Biochemist: The target is a DUF1033 domain-containing protein from Bacillales.

Target sequence: MYMYKIIYMKADYEPWWQFDGWEEYIVSTKQFDTEQQFQMALNHLLAQFRNKYEFEAHKNERFYAFWSEDECEFCEACDDDAQIYHGIIVLTPEAITR

Starting antibody Fv, each chain numbered sequentially: VH: QVQLVESGGGVVQPGRSLRLSCAASGFTFSSYFMHWVRQAPGKGLEWVAVIGLVPGMEYYADSVKGRFTISRDNSKNTLYLQMNSLRAEDTAVYYCARALSTKSKAELALAIWGQGTMVTVSS VL: DIQMTQSPSTLSASVGDRVTITCRASQSVYKLLAWYQQKPGKAPKLLIYKASTLQSGVPLRFSGSGSGTEFTLTISSLQPDDFATYYCQQLYHGFTFGQGTKVEIK

Predicted complex (target, then binder):
Amino acid sequence: MYMYKIIYMKADYEPWWQFDGWEEYIVSTKQFDTEQQFQMALNHLLAQFRNKYEFEAHKNERFYAFWSEDECEFCEACDDDAQIYHGIIVLTPEAITR
Amino acid sequence: QVQLVESGGGVVQPGRSLRLSCAASGFTFSSYFMHWVRQAPGKGLEWVAVIGLVPGMEYYADSVKGRFTISRDNSKNTLYLQMNSLRAEDTAVYYCARALSTKSKAELALAIWGQGTMVTVSS
Amino acid sequence: DIQMTQSPSTLSASVGDRVTITCRASQSVYKLLAWYQQKPGKAPKLLIYKASTLQSGVPLRFSGSGSGTEFTLTISSLQPDDFATYYCQQLYHGFTFGQGTKVEIK
């Protein structure tokens, strides 16, 4: 059984890299039974984030990254500040089979 | 021994297509990000593309976007570069390269390199 | 696009000299920077990643420093094996190389 999912994550890299342990940075996951419910929720979330953040990039309508240059946090592993990204991952029955 | 071997280079006319291959051995190919980098004769390095571990994780330099496609076949331990609509400025040695690790953006740096294959686009 | 500018383009030095190569980014790349060495007719070799982390097997005379927009590669005492072209690469947004710095025998 395949579902529609929207995953929101917050990390110091864009969501499409999915580096080791990326699941630790998931903030929320929402599931939808229908394409209509999913599309309405995705459109709303994207509109909200486009209003809130200065920059956006996306890949294949599966991965979205939103950020503002003034949002960075000290990264002890990097021994430096790191850019913070608000990542959205879209899972659909079609995206899963690709 | 960890090894990358490129093949498929040659002389082609502008507007034609060419497919490069990179055969990997000595490591778990499916576990690494893979890159293509090119170098025109007497010029510097130019990054071309990277492919990640799951479908849909490909990223391209603007100079090749829409014309080149990076792909991989993990069952054959082989990386590919499909080059369409070739131009004279695509003339270069093409290297395949393996990223250092899957842990961070800094470790997408290119730890292992092949010896390259020459592509000449000339009428 | 993030532009990477190296200086100098060419550097003449003698064995034993301290050599410093600078790489400047058009915007902050934090510490997401790597350095490579390339000899004529050969593939590049990774020297440094994360701005200052030395790759395994690279001699200790090589070091890297910097963050943000300005980075340096230093060879503390140049050896005959070090005459080569050096490239920086940012890994923040994209994978842009600098234009290279050729280190030649004086």

Every outcome and structure we discuss is a structure prediction model's opinion of the interface; none of it was measured at the bench. The first mutant pairs heavy Phe33Trp with light Lys31Tyr. Phe33, in CDR-H1, packs against the target's Trp17 and Phe19. Lys31, in CDR-L1, forms a salt bridge with the target's Asp79, hydrogen-bonds to that residue's backbone and lies against Asp80. Should this pair of swaps be avoided?

Structural biologist: Yes, predicted binding drops sharply, and the starting sequence remains the working design. The model can no longer place either new side chain against the target with any confidence. Losing lysine's positive charge beside two aspartates may contribute, but the swaps came together, so neither can be blamed alone.

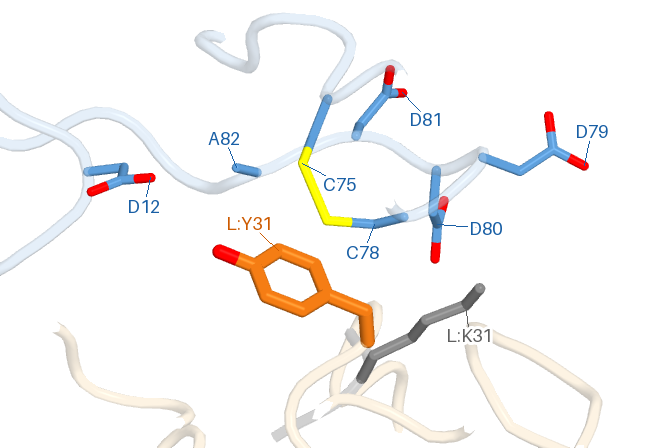
Light Lys31Tyr with the old side chain in gray, the new one in orange and the target's residues, including Asp79 and Asp80, in blue. The close-ups each come from a single predicted structure, whose polar contacts are dashed; a bond that most other predictions lack is treated as absent in the text.

Biochemist: Next, heavy Glu58Asp with light Tyr92Gly. Glu58, in CDR-H2, only grazes the target's Asn60. Tyr92, in CDR-L3, packs on the target's Gln83 and hydrogen-bonds to it. Describe the binding consequence.

Structural biologist: None, as far as the prediction can tell, so the working design stays as it was. Asp58 makes no lasting contact, and Gly92 has only faint ones with the target's Glu14 and Tyr85. The neighboring light-chain His93 now packs on Tyr85, which may help offset the lost tyrosine contacts.

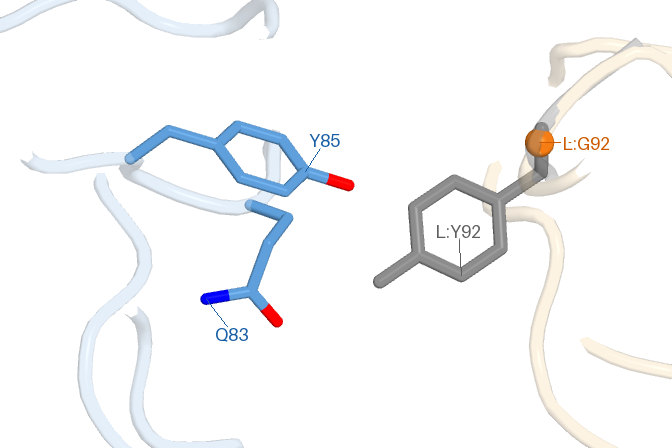
Light Tyr92Gly, drawn with the target's Gln83 and Tyr85.

Biochemist: Now a single swap, light Tyr30Thr. Tyr30 is in CDR-L1, where its ring lies against the target's Asp81, Ala82 and Gln83. Is this mutant an improvement over the working design?

Structural biologist: No, it's a predicted step backward, and the working design keeps Tyr30. Thr30 has no stable contact with the target. Next to it, Lys31 loses its interactions with Asp79 and Asp80 and packs on Cys78 instead. Threonine is small and has no ring, so it probably can't cover the surface that tyrosine did.

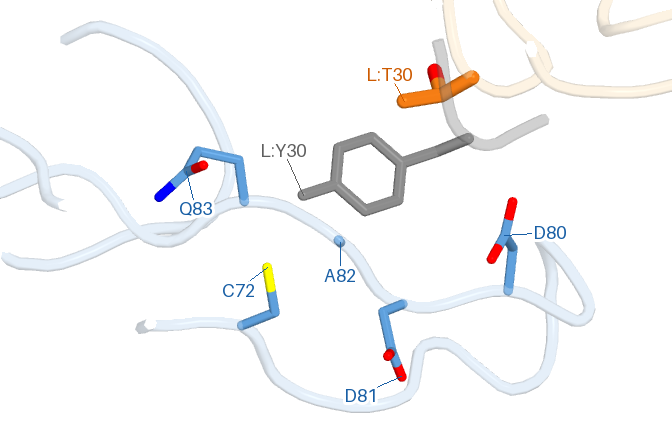
Light Tyr30Thr beside the target's Cys72, Asp80, Asp81, Ala82 and Gln83.

Biochemist: Heavy Lys103Ser moves us to CDR-H3. Lys103 has only slight contact with the target's Phe19 and Asp20. Does the swap hurt binding?

Structural biologist: No, predicted binding is essentially unchanged, and the working design retains Lys103. Ser103 has the same slight contact with Phe19 and Asp20. The light chain's Lys31 does lose its salt bridge with Asp79 in this model, yet the ranking holds. A side chain that contributes so little is probably easy to replace.

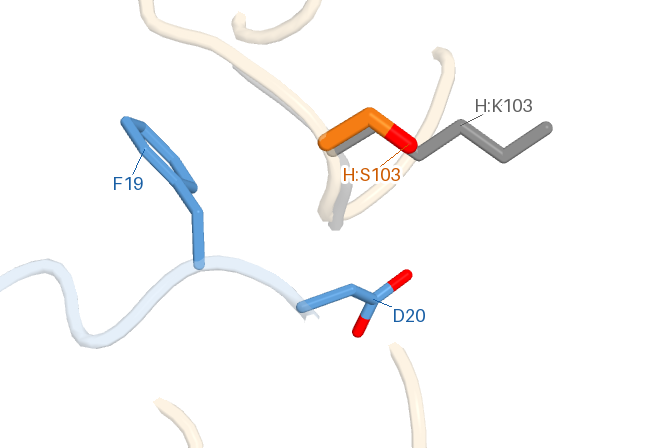
Heavy Lys103Ser near the target's Phe19 and Asp20.

Biochemist: The next mutant combines heavy Leu108Tyr with light Lys50His. Leu108, in CDR-H3, packs between the target's Trp17 and Phe19. Lys50, in CDR-L2, lightly touches Ala77 and Cys78. Should we avoid this one?

Structural biologist: Yes, the model expects a large loss of binding, so neither swap is kept. Neither Tyr108 nor His50 gets a reliable position at the interface. Leucine is compact and greasy, whereas tyrosine is bulkier and carries a polar hydroxyl, which may suit that spot poorly. Still, the pair doesn't show which swap did the damage.

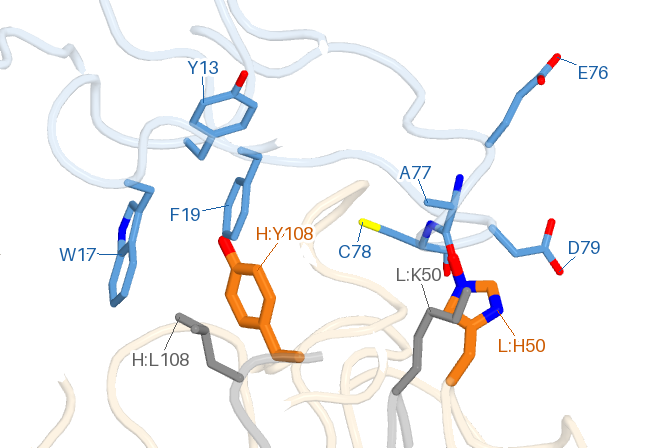
Light Lys50His and heavy Leu108Tyr, with target residues including Trp17, Phe19, Ala77 and Cys78.

Biochemist: Then heavy Pro55Leu together with heavy Lys105Glu. Pro55, in CDR-H2, uses its backbone to hydrogen-bond to the target's Arg62 and packs on Arg98. Lys105, in CDR-H3, packs on Tyr13 and Phe19 and forms a salt bridge with Glu14. What happens to binding?

Structural biologist: Decline, and a steep one by prediction; the working design is untouched. The model has no dependable placement for Leu55 or Glu105. Reversing the charge at 105 would set one glutamate near another, the target's Glu14, and repulsion there is a plausible cause. The share owed to Pro55Leu is unknown.

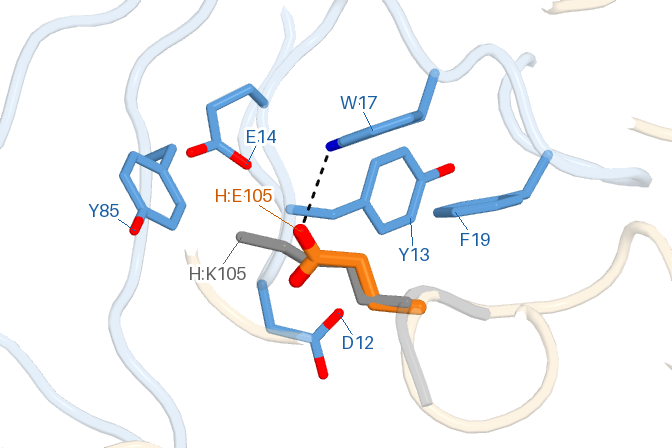
Heavy Lys105Glu, with target residues including Tyr13, Glu14, Phe19 and Tyr85.

Biochemist: Another pair: heavy Ser104Arg and light Lys50Arg. Ser104, in CDR-H3, just brushes the target's Phe19, while Lys50 has those light contacts with Ala77 and Cys78. Is this mutant better than the working design?

Structural biologist: No, it's predicted to be much worse, and both original residues stay. Neither arginine is placed with confidence. Lys50Arg preserves the positive charge, so the long, charged side chain replacing small Ser104 may be the greater disturbance, but the pair can't settle that.

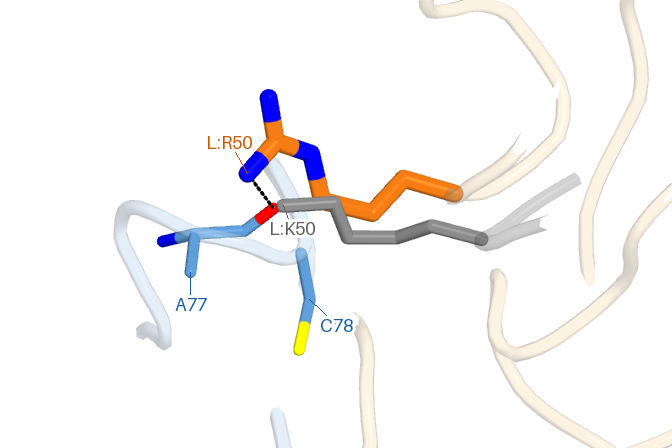
Light Lys50Arg near the target's Ala77 and Cys78.

Biochemist: Heavy Val50Ala is a subtler swap. Val50 is in CDR-H2 but has no lasting contact with the target. Does trimming it hurt binding?

Structural biologist: Yes, the prediction is for weaker binding, so the working design keeps Val50. Ala50 doesn't touch the target steadily either, so the contacts don't explain the result. An indirect effect within the antibody is possible, but nothing here demonstrates one.

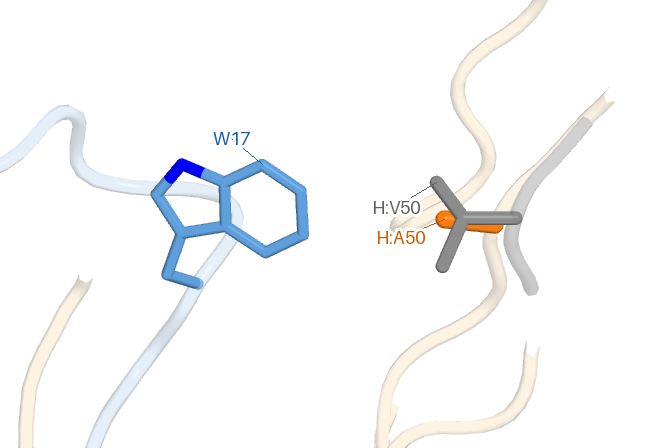
Heavy Val50Ala, drawn with the target's Trp17.

Biochemist: Back to CDR-L1 for light Tyr30Trp. The working design still has Tyr30 against the target's Asp81, Ala82 and Gln83. Should this swap be avoided?

Structural biologist: No, it's predicted to boost binding, and Trp30 joins the working design. The new side chain keeps all three contacts and adds Cys72. Elsewhere, heavy Lys105 gains a hydrogen bond to Tyr85 and heavy Met57 shifts from Trp16 to Lys59 and Asn60, while heavy Pro55 loses Arg98 and light Lys31 loses its bond to the Asp79 backbone. Tryptophan's larger aromatic surface probably covers this patch better.

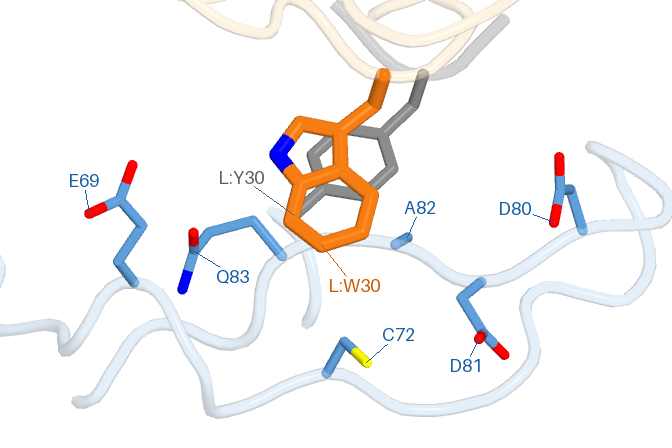
Light Tyr30Trp, with target residues including Cys72, Asp81, Ala82 and Gln83.

Biochemist: With Trp30 in place, try light Tyr92Ile. Tyr92 still packs on and hydrogen-bonds to the target's Gln83. What's the binding consequence?

Structural biologist: Decline, according to the prediction, so Tyr92 stays. Ile92 touches Glu14, Gln83 and Tyr85 only weakly, and heavy Met57 loses its packing on Asn60. Isoleucine can't replace tyrosine's side-chain hydrogen bond. That can't be the whole story, though, since the earlier mutant with Gly92 held level, albeit alongside another swap and before Trp30 was present.

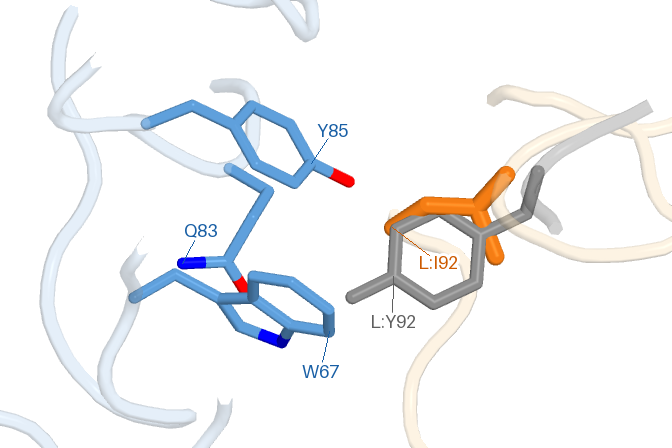
Light Tyr92Ile near the target's Trp67, Gln83 and Tyr85.

Biochemist: Two CDR-H2 swaps come next, heavy Val54Ile and heavy Met57Ile. Val54 lightly touches the target's Gln18, Arg62 and Phe63. Met57 packs on Lys59, Asn60 and Phe63. Is the double mutant an improvement?

Structural biologist: Yes, a predicted improvement, and both isoleucines enter the working design. Ile54 now packs firmly on Trp16, Gln18 and Phe63, while Ile57 packs on Trp16, Lys59 and Phe63. The backbone of heavy Glu58 also gains a hydrogen bond to Lys59. Nonpolar, branched side chains seem well suited to this aromatic area, though the two swaps can't be credited separately.

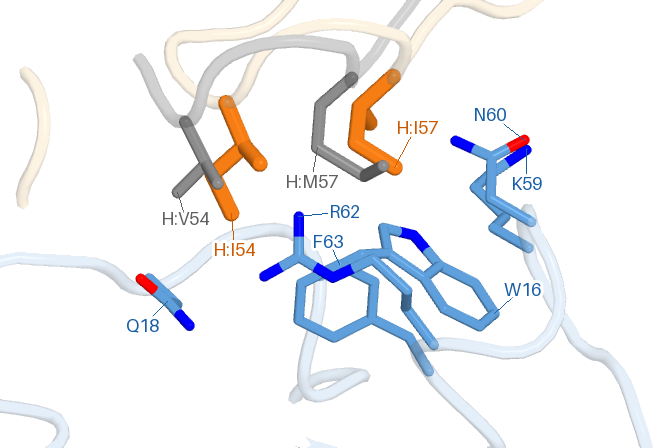
Heavy Met57Ile and Val54Ile, with target residues including Trp16, Gln18, Lys59 and Phe63.

Biochemist: Heavy Lys105Arg keeps the positive charge. In the working design, Lys105 packs on the target's Tyr13 and Phe19, forms a salt bridge with Glu14 and hydrogen-bonds to Tyr85. Does the swap hurt binding?

Structural biologist: Yes, predicted binding falls a long way, and Lys105 is retained. Arg105 keeps the salt bridge and the packing on Phe19 but loses Tyr13 and Tyr85. On the light chain, Tyr92 loses its hydrogen bond to Gln83, and His93 loses its contacts with Trp67 and Tyr85. Charge alone evidently isn't enough; arginine's larger head group may fit this site badly.

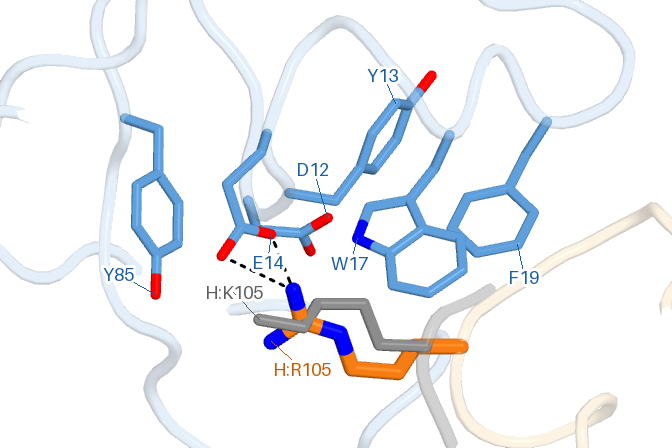
Heavy Lys105Arg, with target residues including Tyr13, Glu14, Phe19 and Tyr85.

Biochemist: Heavy Leu108Asp tests position 108 without a partner swap. Leu108 still packs on the target's Trp17 and Phe19. Should it be avoided?

Structural biologist: Yes, a severe drop is predicted, and Leu108 stays in the working design. The model finds no trustworthy position for Asp108. A charged side chain is likely a poor match for two large aromatic residues.

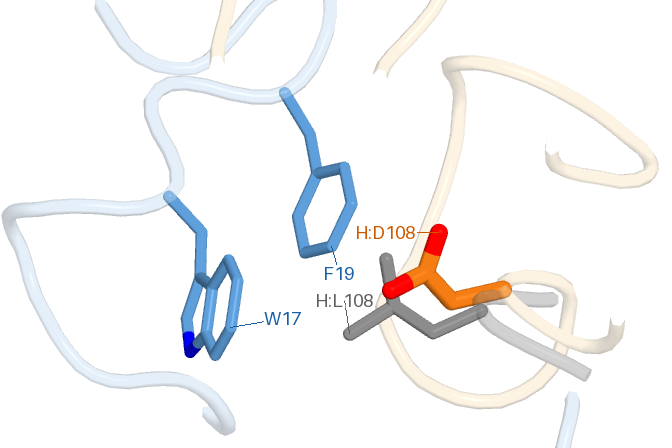
Heavy Leu108Asp beside the target's Trp17 and Phe19.

Biochemist: Heavy Tyr59Phe removes only a hydroxyl. Tyr59, in CDR-H2, packs on the target's Lys59. A verdict on the effect on binding?

Structural biologist: Improvement, by prediction, and Phe59 is carried forward. It still packs on Lys59 and now also on Trp16 and Trp17. Without the polar hydroxyl, the ring is probably more at home against those tryptophans.

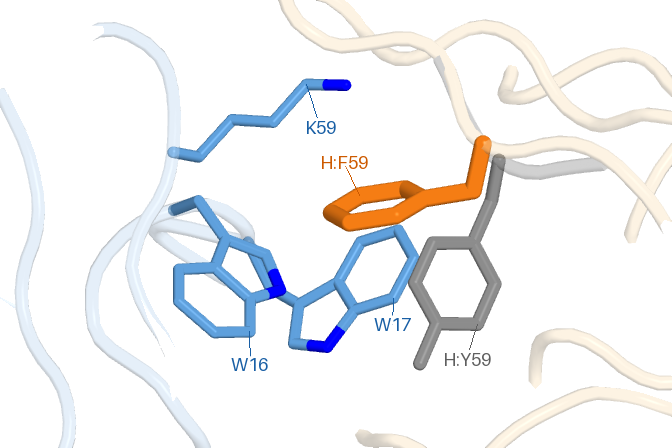
Heavy Tyr59Phe with the target's Trp16, Trp17 and Lys59.

Biochemist: And heavy Phe59Leu, at that same position? Phe59 now packs on Trp16, Trp17 and Lys59. Is leucine better than the working design?

Structural biologist: No, it's predicted to be on par, so Phe59 stays. Leu59 keeps Trp17 and Lys59 but loses Trp16. The backbone of heavy Pro55 gains a hydrogen bond to Arg62, while that of Glu58 loses its bond to Lys59. Leucine is also nonpolar, which may be why it serves about as well.

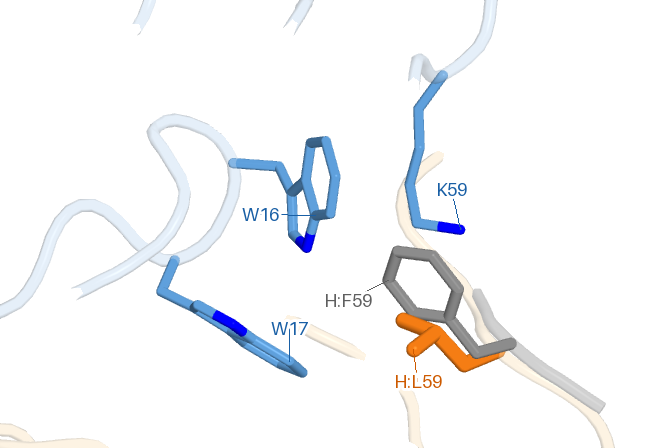
Heavy Phe59Leu with the target's Trp16, Trp17 and Lys59.

Biochemist: So which design comes out best overall?

Structural biologist: The one carrying light Tyr30Trp and heavy Val54Ile, Met57Ile and Tyr59Phe. It's predicted to be a large improvement over the start, with a confidently modelled interface.

Best design: VH: QVQLVESGGGVVQPGRSLRLSCAASGFTFSSYFMHWVRQAPGKGLEWVAVIGLIPGIEFYADSVKGRFTISRDNSKNTLYLQMNSLRAEDTAVYYCARALSTKSKAELALAIWGQGTMVTVSS VL: DIQMTQSPSTLSASVGDRVTITCRASQSVWKLLAWYQQKPGKAPKLLIYKASTLQSGVPLRFSGSGSGTEFTLTISSLQPDDFATYYCQQLYHGFTFGQGTKVEIK

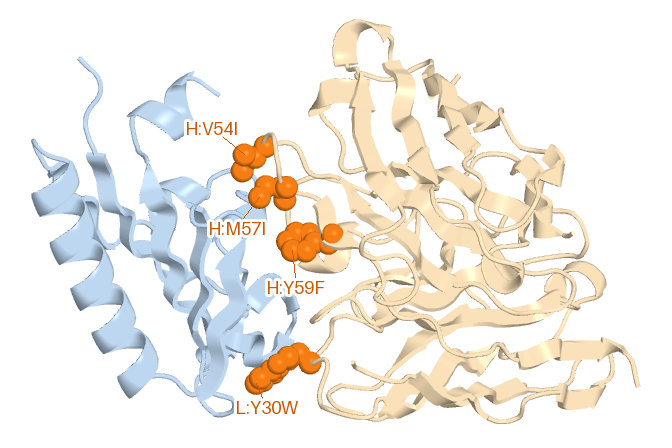
The whole final complex, with the target in pale blue, the binder in pale orange and the side chains that differ from the start as orange spheres.

Biochemist: What does this target want from a binder?

Structural biologist: The predictions favor a greasy heavy-chain surface against the target's aromatic residues. Leu108 should stay nonpolar: aspartate alone is ruinous there, and tyrosine failed in a pair. Position 59 favors phenylalanine or leucine over tyrosine, facing Trp17 and Lys59. Isoleucines at 54 and 57 suit Trp16, Gln18 and Phe63, though they were only tested together.

Heavy 105 calls for lysine specifically. It answers Glu14's charge while reaching Tyr13, Phe19 and Tyr85, and neither glutamate, tested in a pair, nor arginine, tested alone, is tolerated.

On the light chain, position 30 wants a broad aromatic side chain over Cys72, Asp81, Ala82 and Gln83. Tryptophan beats tyrosine, and threonine is too small. Tyr92 is worth keeping for Gln83, but with less certainty, since isoleucine hurts while glycine, in a pair, was neutral.

Some positions remain open. Heavy Phe33 and Pro55 and light Lys31 and Lys50 were changed only within failing pairs, so keeping them is the cautious choice. Heavy Val50 also deserves keeping, even though its contacts don't say why. Heavy Lys103 looks free to vary, at least to serine.